Interviewer: An aspartate in a target loop sits among several antibody side chains, three of them arginines. The target is a thioesterase from a Planctomycetaceae bacterium, and the binder is an antibody Fv, numbered sequentially along each chain.

Target: MQSPPRVTTSHQRQFTVAAEDLVSLSPGQLDPVFSTPRLIWHVEETALELLGRYVDDDEVSVGVTVDVAHVAAALQGQEVVCEAQVVHVDGPTVVFHVEARENDRLLLSGVHRRRVVRTARLQNQLERLKNR

Starting binder: VH: EVQLQQSGVELVRAGSSVKMSCKASGYTFTLFYINWVKQRPGQGLEWIGYNNAKTGETTYNEKFKGKTTLTVDKSSNTAYMQLRSLTSEDSAVYFCARASLRGRFLVIQYWGQGTTLTVSS VL: DIQMTQIPSSLSASLGDRVSISCRASQDISFAANWYQQKPDGTIKLLIYFADKLRSGVPSRFSGSGSGTDYSLTISNLEQEDIATYFCQQNYIYPLTFGGGTKLEIK

A model of the two together, with the target as the first chain:
């Protein structure tokens, strides 16, 4: 990254909870709810979109850590906003505070770490895995 | 360094097909996307679609899905666009363009010189 | 589809002037606005991406700004080489869509 994001840079991503986002914890007794893995997926996508604004043509970011608490349920059809805010930058590493909310109700918060890598270098590593 | 060299001017009759080319150089072809864009005078620019240069997978603007076929040849670093059932509405300049995917955002970066297509009746 | 409404359609200015071109999206595009320059010979290049990121090799007299639905390209200290048509474009959702263009002339 020639121009990394500044600390406090933020990005939001809004979406509607879809059928593929749901989990059935107790069919017949409970309605399906927004699953933790899918909410983490949306959170990661939000951080990925933020870094897409700062990576060079030949760079991508990969997820390194996700340390979050999923603290409230959501249902299909509800609108959710994910936010990623940069809290630390160290060379190719960017650390985010992440949140997801349905209106004023917090669904998830925590910390997500990503690393920027060169696309060609990563693809070379992937080709070696194919040829093991 | 990055260059997209497009095939030459096309003059064709209505009802026929045409296939134009876009040869890429100066970068690793399979790491990017080749887009196609139509420009008619007074109509501005219209995005047609793209190929993933590694997999050949395409995404089309629905408006062009039945009109165009987008392909790539990785061995020659060349992308192709075929237009079929030509009408006067297809007379335009057609650009190929290299893009990268950044998150979910496709960013068009480098453009070819354009190929002028004239469809005669 | 997201409609990009670009104003003005044409612009006449003097060397050294500061000009701005506006572009409005039919919905919030969250900084996913890009600007292209088409020279009179037909060649096109990327100037600005993600609303305000200057492409490497583009003169610093070009700048972009905006958020939500409203975006602008500003050219300060106009030079003869800036004679071109300028297009905004959104890459927030498919299909990618362009503004109608602004033809810039130097008087």
């Amino acid at each position: 990254m020639q121009s990394p994001p500044r600390v406090t840079t933020s990005h939001q991503r809004q979406f509607t909870v879809a059928a593929e986002d749901l989990v059935s914890l107790s069919p017949g007794q409970l309605d399906p709810v927004f699953s933790t893995p899918r909410l983490i997926w949306h959170v990661e996508e939000t951080a990925l979109e933020l870094l897409g604004r700062y990576v060079d043509d030949d760079e991508v970011s990969v997820g390194v850590t996700v340390d979050v608490a999923h603290v409230a349920a959501a249902l299909q059809g509800q609108e959710v906003v994910c936010e990623a805010q940069v809290v630390h930058v160290d060379g190719p590493t960017v650390v985010f505070h992440v949140e997801a909310r349905e209106n004023d109700r917090l669904l998830l918060s925590g910390v997500h770490r990503r690393r920027v890598v060169r696309t060609a270098r990563l693809q070379n590593q992937l080709e070696r895995l194919k040829n093991r | 360094e990055v260059q997209l060299q497009q095939s030459g001017v096309e003059l064709v009759r209505a009802g026929s097909s045409v296939k134009m080319s876009c040869k890429a150089s100066g970068y690793t072809f399979t790491l990017f996307y080749i887009n196609w864009v139509k420009q008619r005078p007074g109509q501005g620019l219209e995005w047609i679609g793209y190929n993933n240069a590694k997999t050949g997978e395409t995404t089309y603007n629905e408006k062009f899905k039945g009109k165009t076929t987008l392909t790539v040849d990785k061995s020659s670093n060349t992308a192709y666009m075929q237009l079929r059932s030509l009408t006067s509405e297809d007379s335009a300049v057609y650009f190929c363009a290299r893009a990268s995917l950044r998150g979910r955002f496709l960013v068009i970066q480098y453009w070819g010189q354009g190929t002028t297509l004239t469809v005669s009746s | 589809d997201i409609q990009m409404t670009q104003i003005p359609s044409s612009l006449s200015a003097s060397l050294g002037d500061r000009v701005s071109i506006s572009c409005r999206a039919s919905q919030d595009i969250s900084f996913a606005a890009n600007w292209y320059q088409q020279k009179p010979d037909g060649t096109i290049k990327l100037l600005i991406y993600f609303a305000d990121k200057l492409r490497s090799g583009v003169p610093s007299r070009f700048s972009g700004s905006g958020s939500g639905t409203d975006y602008s390209l500003t050219i300060s200290n106009l030079e003869q080489e800036d004679i071109a048509t300028y297009f905004c474009q959104q890459n927030y959702i498919y299909p990618l869509t362009f503004g109608g263009g602004t033809k810039l002339e130097i008087k």

What surrounds that aspartate?

Designer: It is Asp57, salt-bridged to heavy-chain Arg98 and Arg102 and light-chain Arg55, with heavy-chain Phe32 and Gln109 against it. Nearby, light-chain Phe50 covers the target's helical Gly52 and Arg53. All structures and binding effects here are computed, not measured.

Interviewer: How would you describe the impact of light-chain Phe31Tyr and Phe50Leu?

Designer: Negative, the prediction says. Tyr31 rests more fully on target Arg53, but Leu50 loses Gly52. Glycine has no side chain, so a flat ring may cover it better.

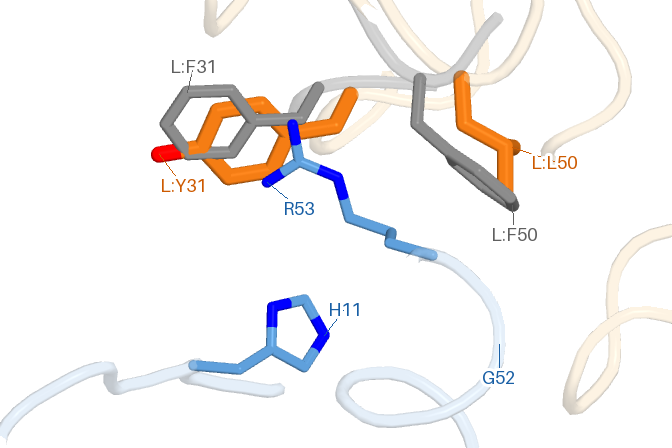
Light-chain Phe50Leu and Phe31Tyr by target His11, Gly52 and Arg53, with old side chains gray, new ones orange and target residues blue. The close-ups each come from a single predicted structure, whose polar contacts are dashed; a bond that most other predictions lack is treated as absent in the text.

Interviewer: Does it bind better with heavy-chain Phe105Tyr and light-chain Phe50Trp?

Designer: No, it is predicted to bind worse. Tyr105 still touches target Glu49, Trp50 keeps both contacts, and Trp50 and heavy-chain Arg102 gain hydrogen bonds to Gly52's backbone. The contacts don't explain the decline.

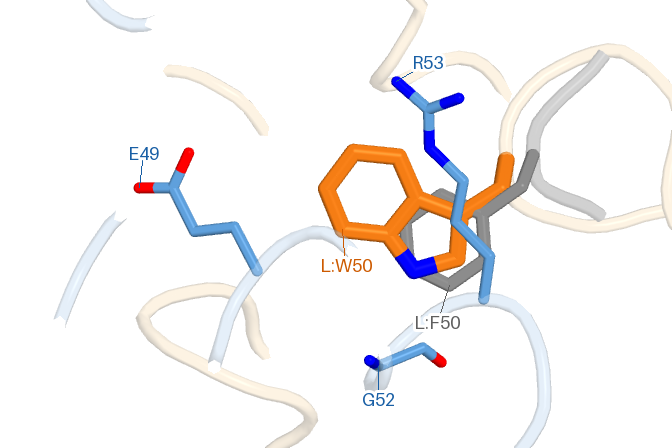
Light-chain Phe50Trp with target Glu49, Gly52 and Arg53.

Interviewer: What is the expected effect of heavy-chain Phe32Ala and light-chain Arg55Glu?

Designer: Expected to diminish binding sharply, leaving no reliable pose. Target Asp57 loses a neighboring ring, and its salt-bridge partner becomes an acid that could repel it.

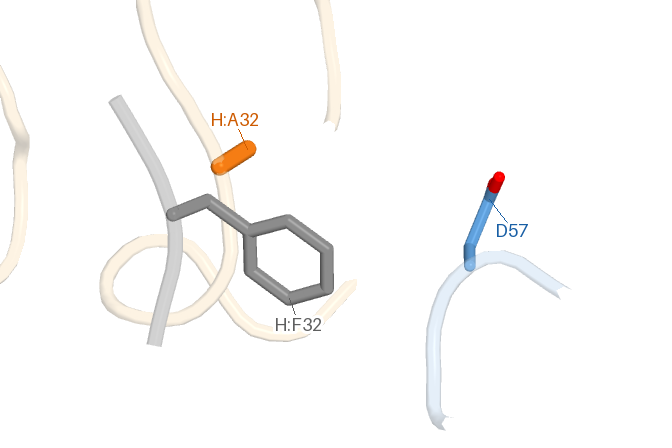
Heavy-chain Phe32Ala with target Asp57.

Interviewer: Rate heavy-chain Thr58Ala and Arg102Lys: helps, hurts or neutral?

Designer: Helps, as modelled, and this becomes the reference for later rounds. In CDR-H3, Lys102 does what arginine did: it lies on target Gly52 and Val55, hydrogen-bonds to Val55's backbone and pairs with Asp57. Position 58 has no lasting contact either way, so the gain is unexplained.

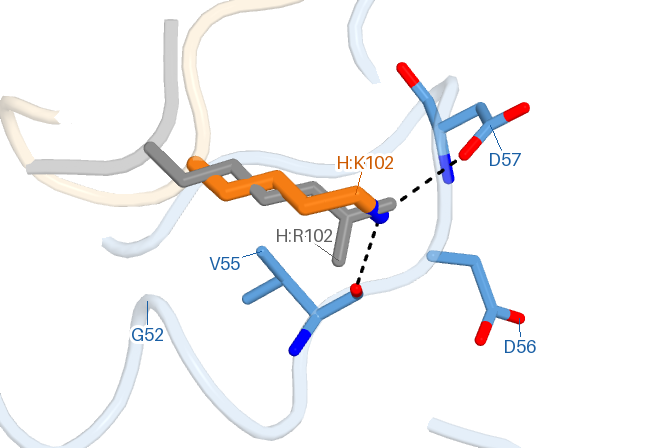
Heavy-chain Arg102Lys with target Gly52, Val55, Asp56 and Asp57.

Interviewer: What impact do heavy-chain Arg98Ser and light-chain Phe31Tyr have?

Designer: Strongly negative, most likely, with no dependable predicted pose. Phe31 in the reference touches target His11 and Arg53, and tyrosine keeps its ring. Serine cannot replace Arg98's salt bridge to Asp57, making it the likelier cause.

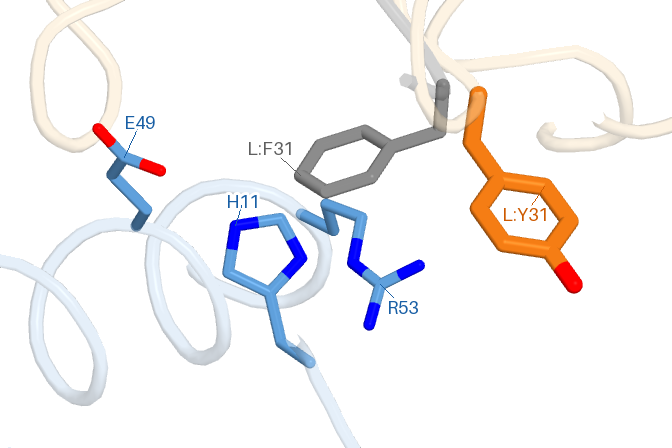
Light-chain Phe31Tyr with target His11, Glu49 and Arg53.

Interviewer: Is binding better with heavy-chain Phe105Ser and light-chain Tyr94Asn?

Designer: Yes, predicted binding improves, and both changes join the reference. Position 105 lets go of target Glu49, while 94 has no steady contact before or after. Heavy-chain Arg104 moves from Glu49 to pair with Glu45 and lie on Leu48, and light-chain Phe31 leaves His11. Removing the ring at 105 may let CDR-H3 settle differently.

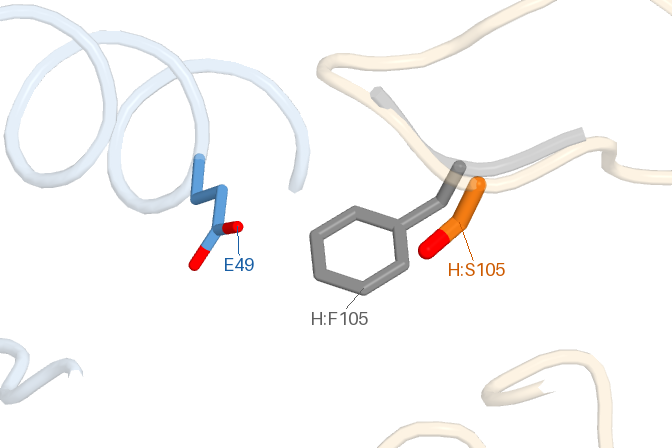
Heavy-chain Phe105Ser with target Glu49.

Interviewer: What should we expect from heavy-chain Phe32Ser and light-chain Arg55Thr?

Designer: Much weaker predicted binding, and no trustworthy pose. Small neutral side chains replace a ring and a positive charge at target Asp57, so trouble arises even without an added acid.

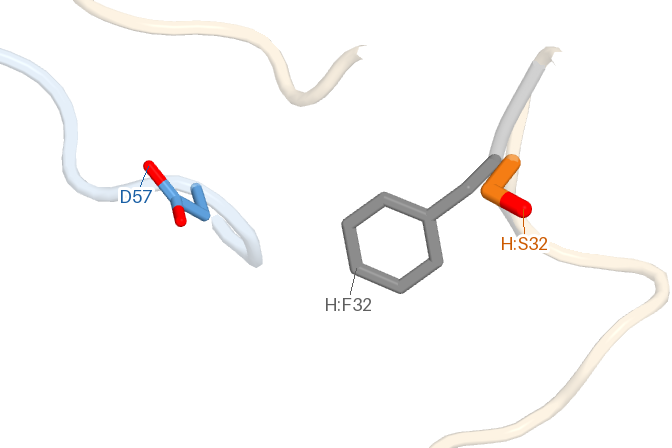
Heavy-chain Phe32Ser with target Asp57, laid onto the earlier design's pose.

Interviewer: How do you rate light-chain Ala32Asn and Tyr92Phe?

Designer: Neutral in the prediction, so the reference stays. Neither position holds the target, before or after. New contacts elsewhere, including heavy-chain Ser100 and Lys102 with target Asp57, bring no clear benefit.

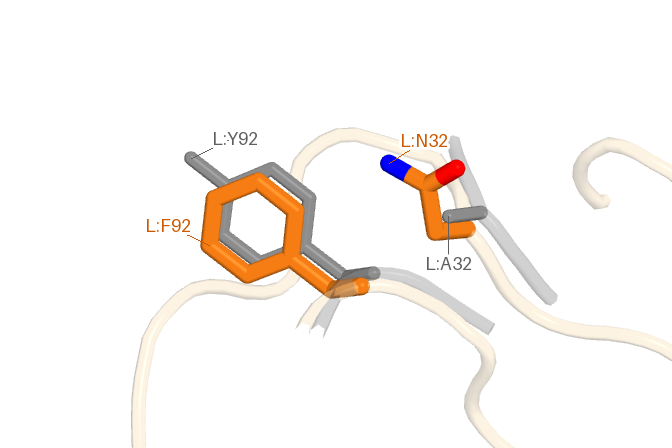
Light-chain Ala32Asn and Tyr92Phe, with no target residue near enough to draw.

Interviewer: Describe the impact of heavy-chain Leu31Glu and light-chain Tyr49Glu.

Designer: Positive, by prediction, and both are carried forward. Glu31 only grazes target Ala120, where leucine packed, and framework Glu49 puts a like charge near Asp57, where tyrosine had no steady contact. Heavy-chain Ser100 gains a hydrogen bond to Asp57's backbone, and Lys102 packs on Asp57 while losing a bond to Asp56. Similar gains were neutral last round, so the cause is unclear.

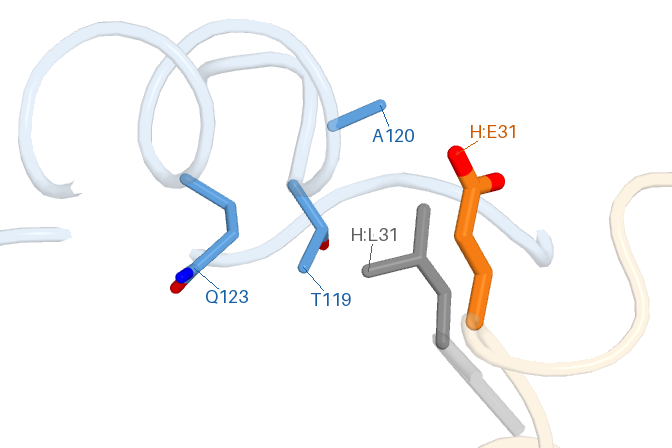
Heavy-chain Leu31Glu with target Thr119, Ala120 and Gln123.

Interviewer: Do heavy-chain Ser100Phe and light-chain Phe31Val improve binding?

Designer: No, computed binding is worse. Val31 still touches target Arg53. Phe100 spreads across Asp57, Asp58 and Glu59 but loses serine's hydrogen bond, and heavy-chain Phe32 and Gln109 stop packing on Asp57. The ring may crowd this polar spot.

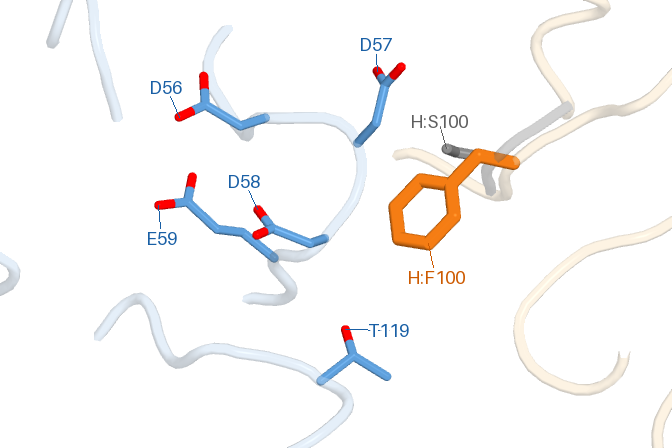
Heavy-chain Ser100Phe with target Asp56, Asp57, Asp58, Glu59 and Thr119.

Interviewer: And the expected effect of heavy-chain Lys54Glu with light-chain Phe31Tyr?

Designer: Essentially none is expected, and neither is kept. Tyr31 lies on target Arg53 as phenylalanine did, while Glu54 gives up a salt bridge to Glu127. That bridge seems dispensable, unless the changes offset each other.

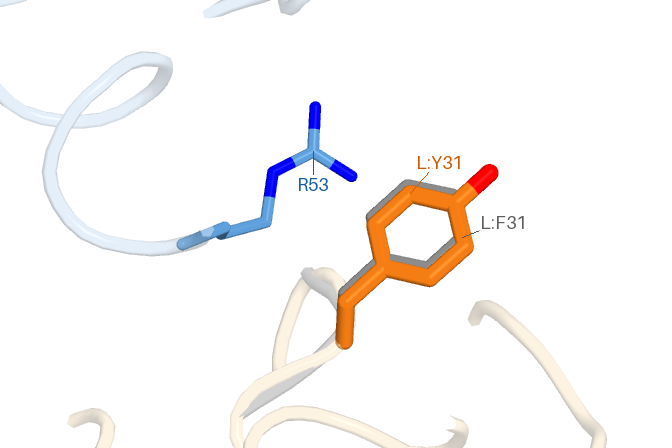
Light-chain Phe31Tyr with target Arg53.

Interviewer: Rate heavy-chain Phe32Asn and light-chain Arg55Lys.

Designer: They hurt predicted binding greatly. Lys55 keeps the salt bridge to target Asp57, but Asn32 loses contact, and heavy-chain Arg98 and Ser100 lose their bonds to it. Phe32's ring may position those partners, though it never changes alone.

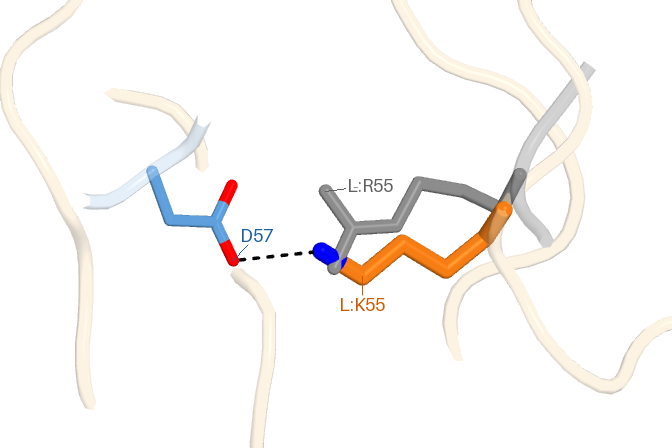
Light-chain Arg55Lys with target Asp57.

Interviewer: What is the impact of heavy-chain Lys102Arg and light-chain Phe31Ser?

Designer: Negative, the modelling suggests. Arg102 keeps the salt bridge and adds hydrogen bonds to the target backbone at Gly52 and Arg53, but no longer packs on Asp57. Ser31 scarcely reaches Arg53, light-chain Phe50 leaves Gly52, and heavy-chain Ser100 loses its hydrogen bond. Those losses may outweigh the gains.

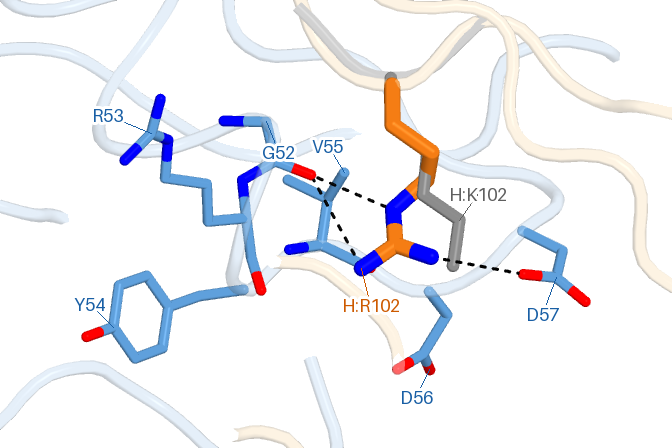
Heavy-chain Lys102Arg with target residues Gly52 through Asp57.

Interviewer: Does it bind better with heavy-chain Phe32Tyr and Arg98Asn?

Designer: No, worse in the prediction. Tyr32 only brushes target Asp57 and Asp58, Asn98 loses the salt bridge, and heavy-chain Gln109 stops packing on Asp57. The grip on that carboxylate appears to loosen.

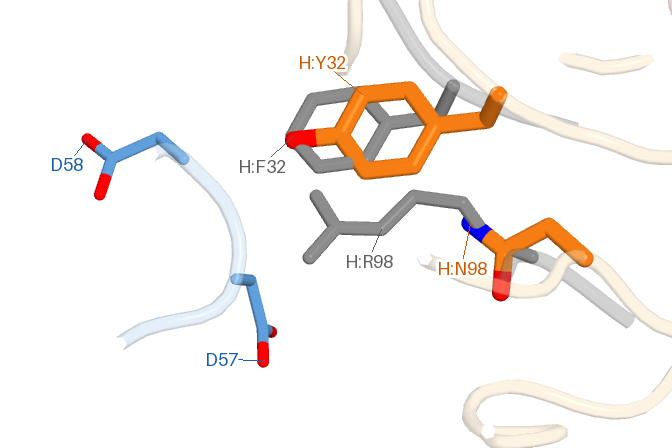
Heavy-chain Phe32Tyr and Arg98Asn with target Asp57 and Asp58.

Interviewer: What is expected of heavy-chain Phe32Ser and Lys102Ile?

Designer: A large drop in expected binding, with no credible pose. Serine removes the ring beside target Asp57, and isoleucine can supply neither lysine's salt bridge nor its side-chain hydrogen bonding.

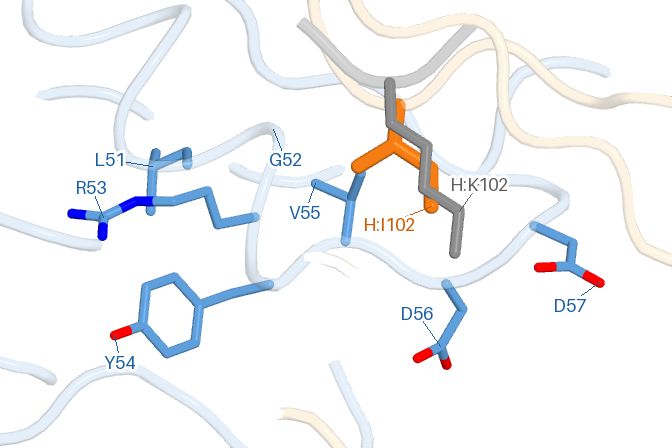
Heavy-chain Lys102Ile with target residues Leu51 through Asp57, laid onto the earlier design's pose.

Interviewer: Your rating for heavy-chain Lys102Arg with light-chain Lys53Met?

Designer: Hurts, as computed. Met53 keeps lysine's contact with target Tyr54, while Arg102 again trades packing on Asp57 for more backbone bonds. Lysine comes out ahead in all three comparisons with arginine, so its slimmer tip may fit better, though another change always accompanies the swap.

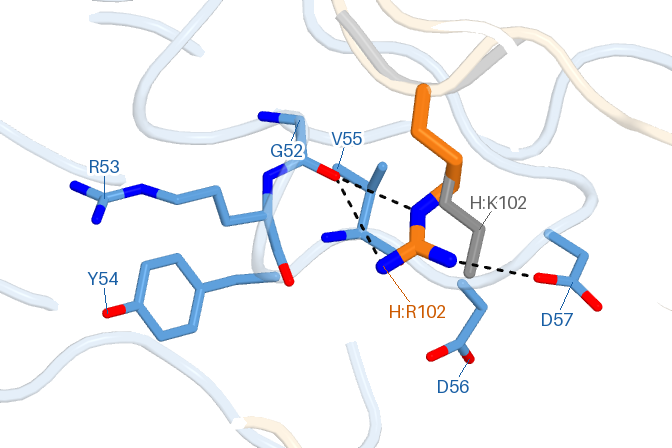
Heavy-chain Lys102Arg with target residues Gly52 through Asp57.

Interviewer: How would you describe light-chain Phe31Leu and Phe50Ile?

Designer: Strongly negative for predicted binding. Leu31 hardly touches target Arg53, Ile50 keeps Arg53 but loses Gly52, and light-chain Lys53 leaves Tyr54. Branched side chains seem to cover this helix less well than the two rings.

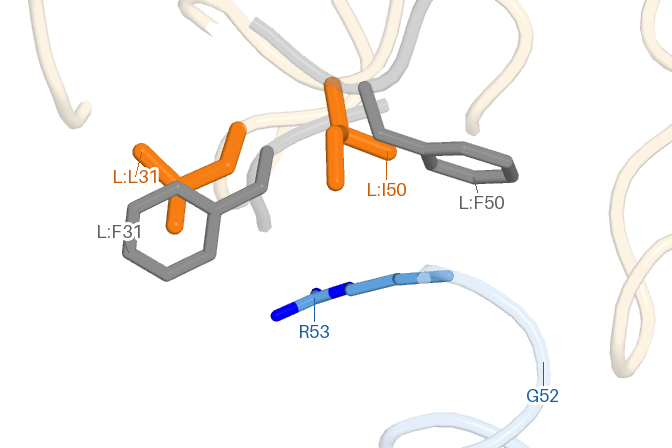
Light-chain Phe50Ile and Phe31Leu with target Gly52 and Arg53.

Interviewer: Which design comes out best overall?

Designer: The one with heavy-chain Leu31Glu, Thr58Ala, Arg102Lys and Phe105Ser, plus light-chain Tyr49Glu and Tyr94Asn. It is predicted to bind far better than the start, with a confidently modelled interface.

Final binder: VH: EVQLQQSGVELVRAGSSVKMSCKASGYTFTEFYINWVKQRPGQGLEWIGYNNAKTGEATYNEKFKGKTTLTVDKSSNTAYMQLRSLTSEDSAVYFCARASLKGRSLVIQYWGQGTTLTVSS VL: DIQMTQIPSSLSASLGDRVSISCRASQDISFAANWYQQKPDGTIKLLIEFADKLRSGVPSRFSGSGSGTDYSLTISNLEQEDIATYFCQQNYINPLTFGGGTKLEIK

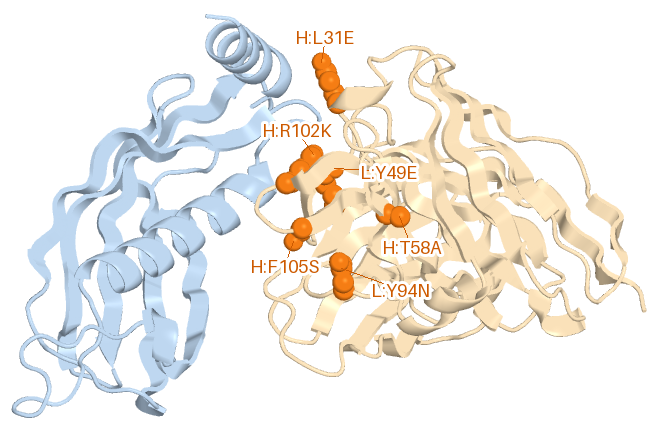
The final complex, target pale blue and binder pale orange, with side chains that differ from the start as orange spheres.

Interviewer: What does this target want from a binder?

Designer: The predictions favor surrounding target Asp57 with positive charges from heavy-chain Arg98 and Lys102 and light-chain Arg55. They also favor heavy-chain Phe32's ring beside it, with hydrogen bonds from the small Ser100 and from Gln109.

On the adjoining helix, they favor light-chain Phe50 over target Gly52 and Arg53, and an aromatic ring at light-chain 31. Heavy-chain Arg104 reaches target Glu45 and Leu48, perhaps helped by a small residue at 105.

Because changes come in pairs, individual preferences remain inferences. Still, the predictions argue against stripping Asp57 of its positive partners or neighboring ring, putting bulk at heavy-chain 100, or replacing light-chain Phe50, even for an extra hydrogen bond.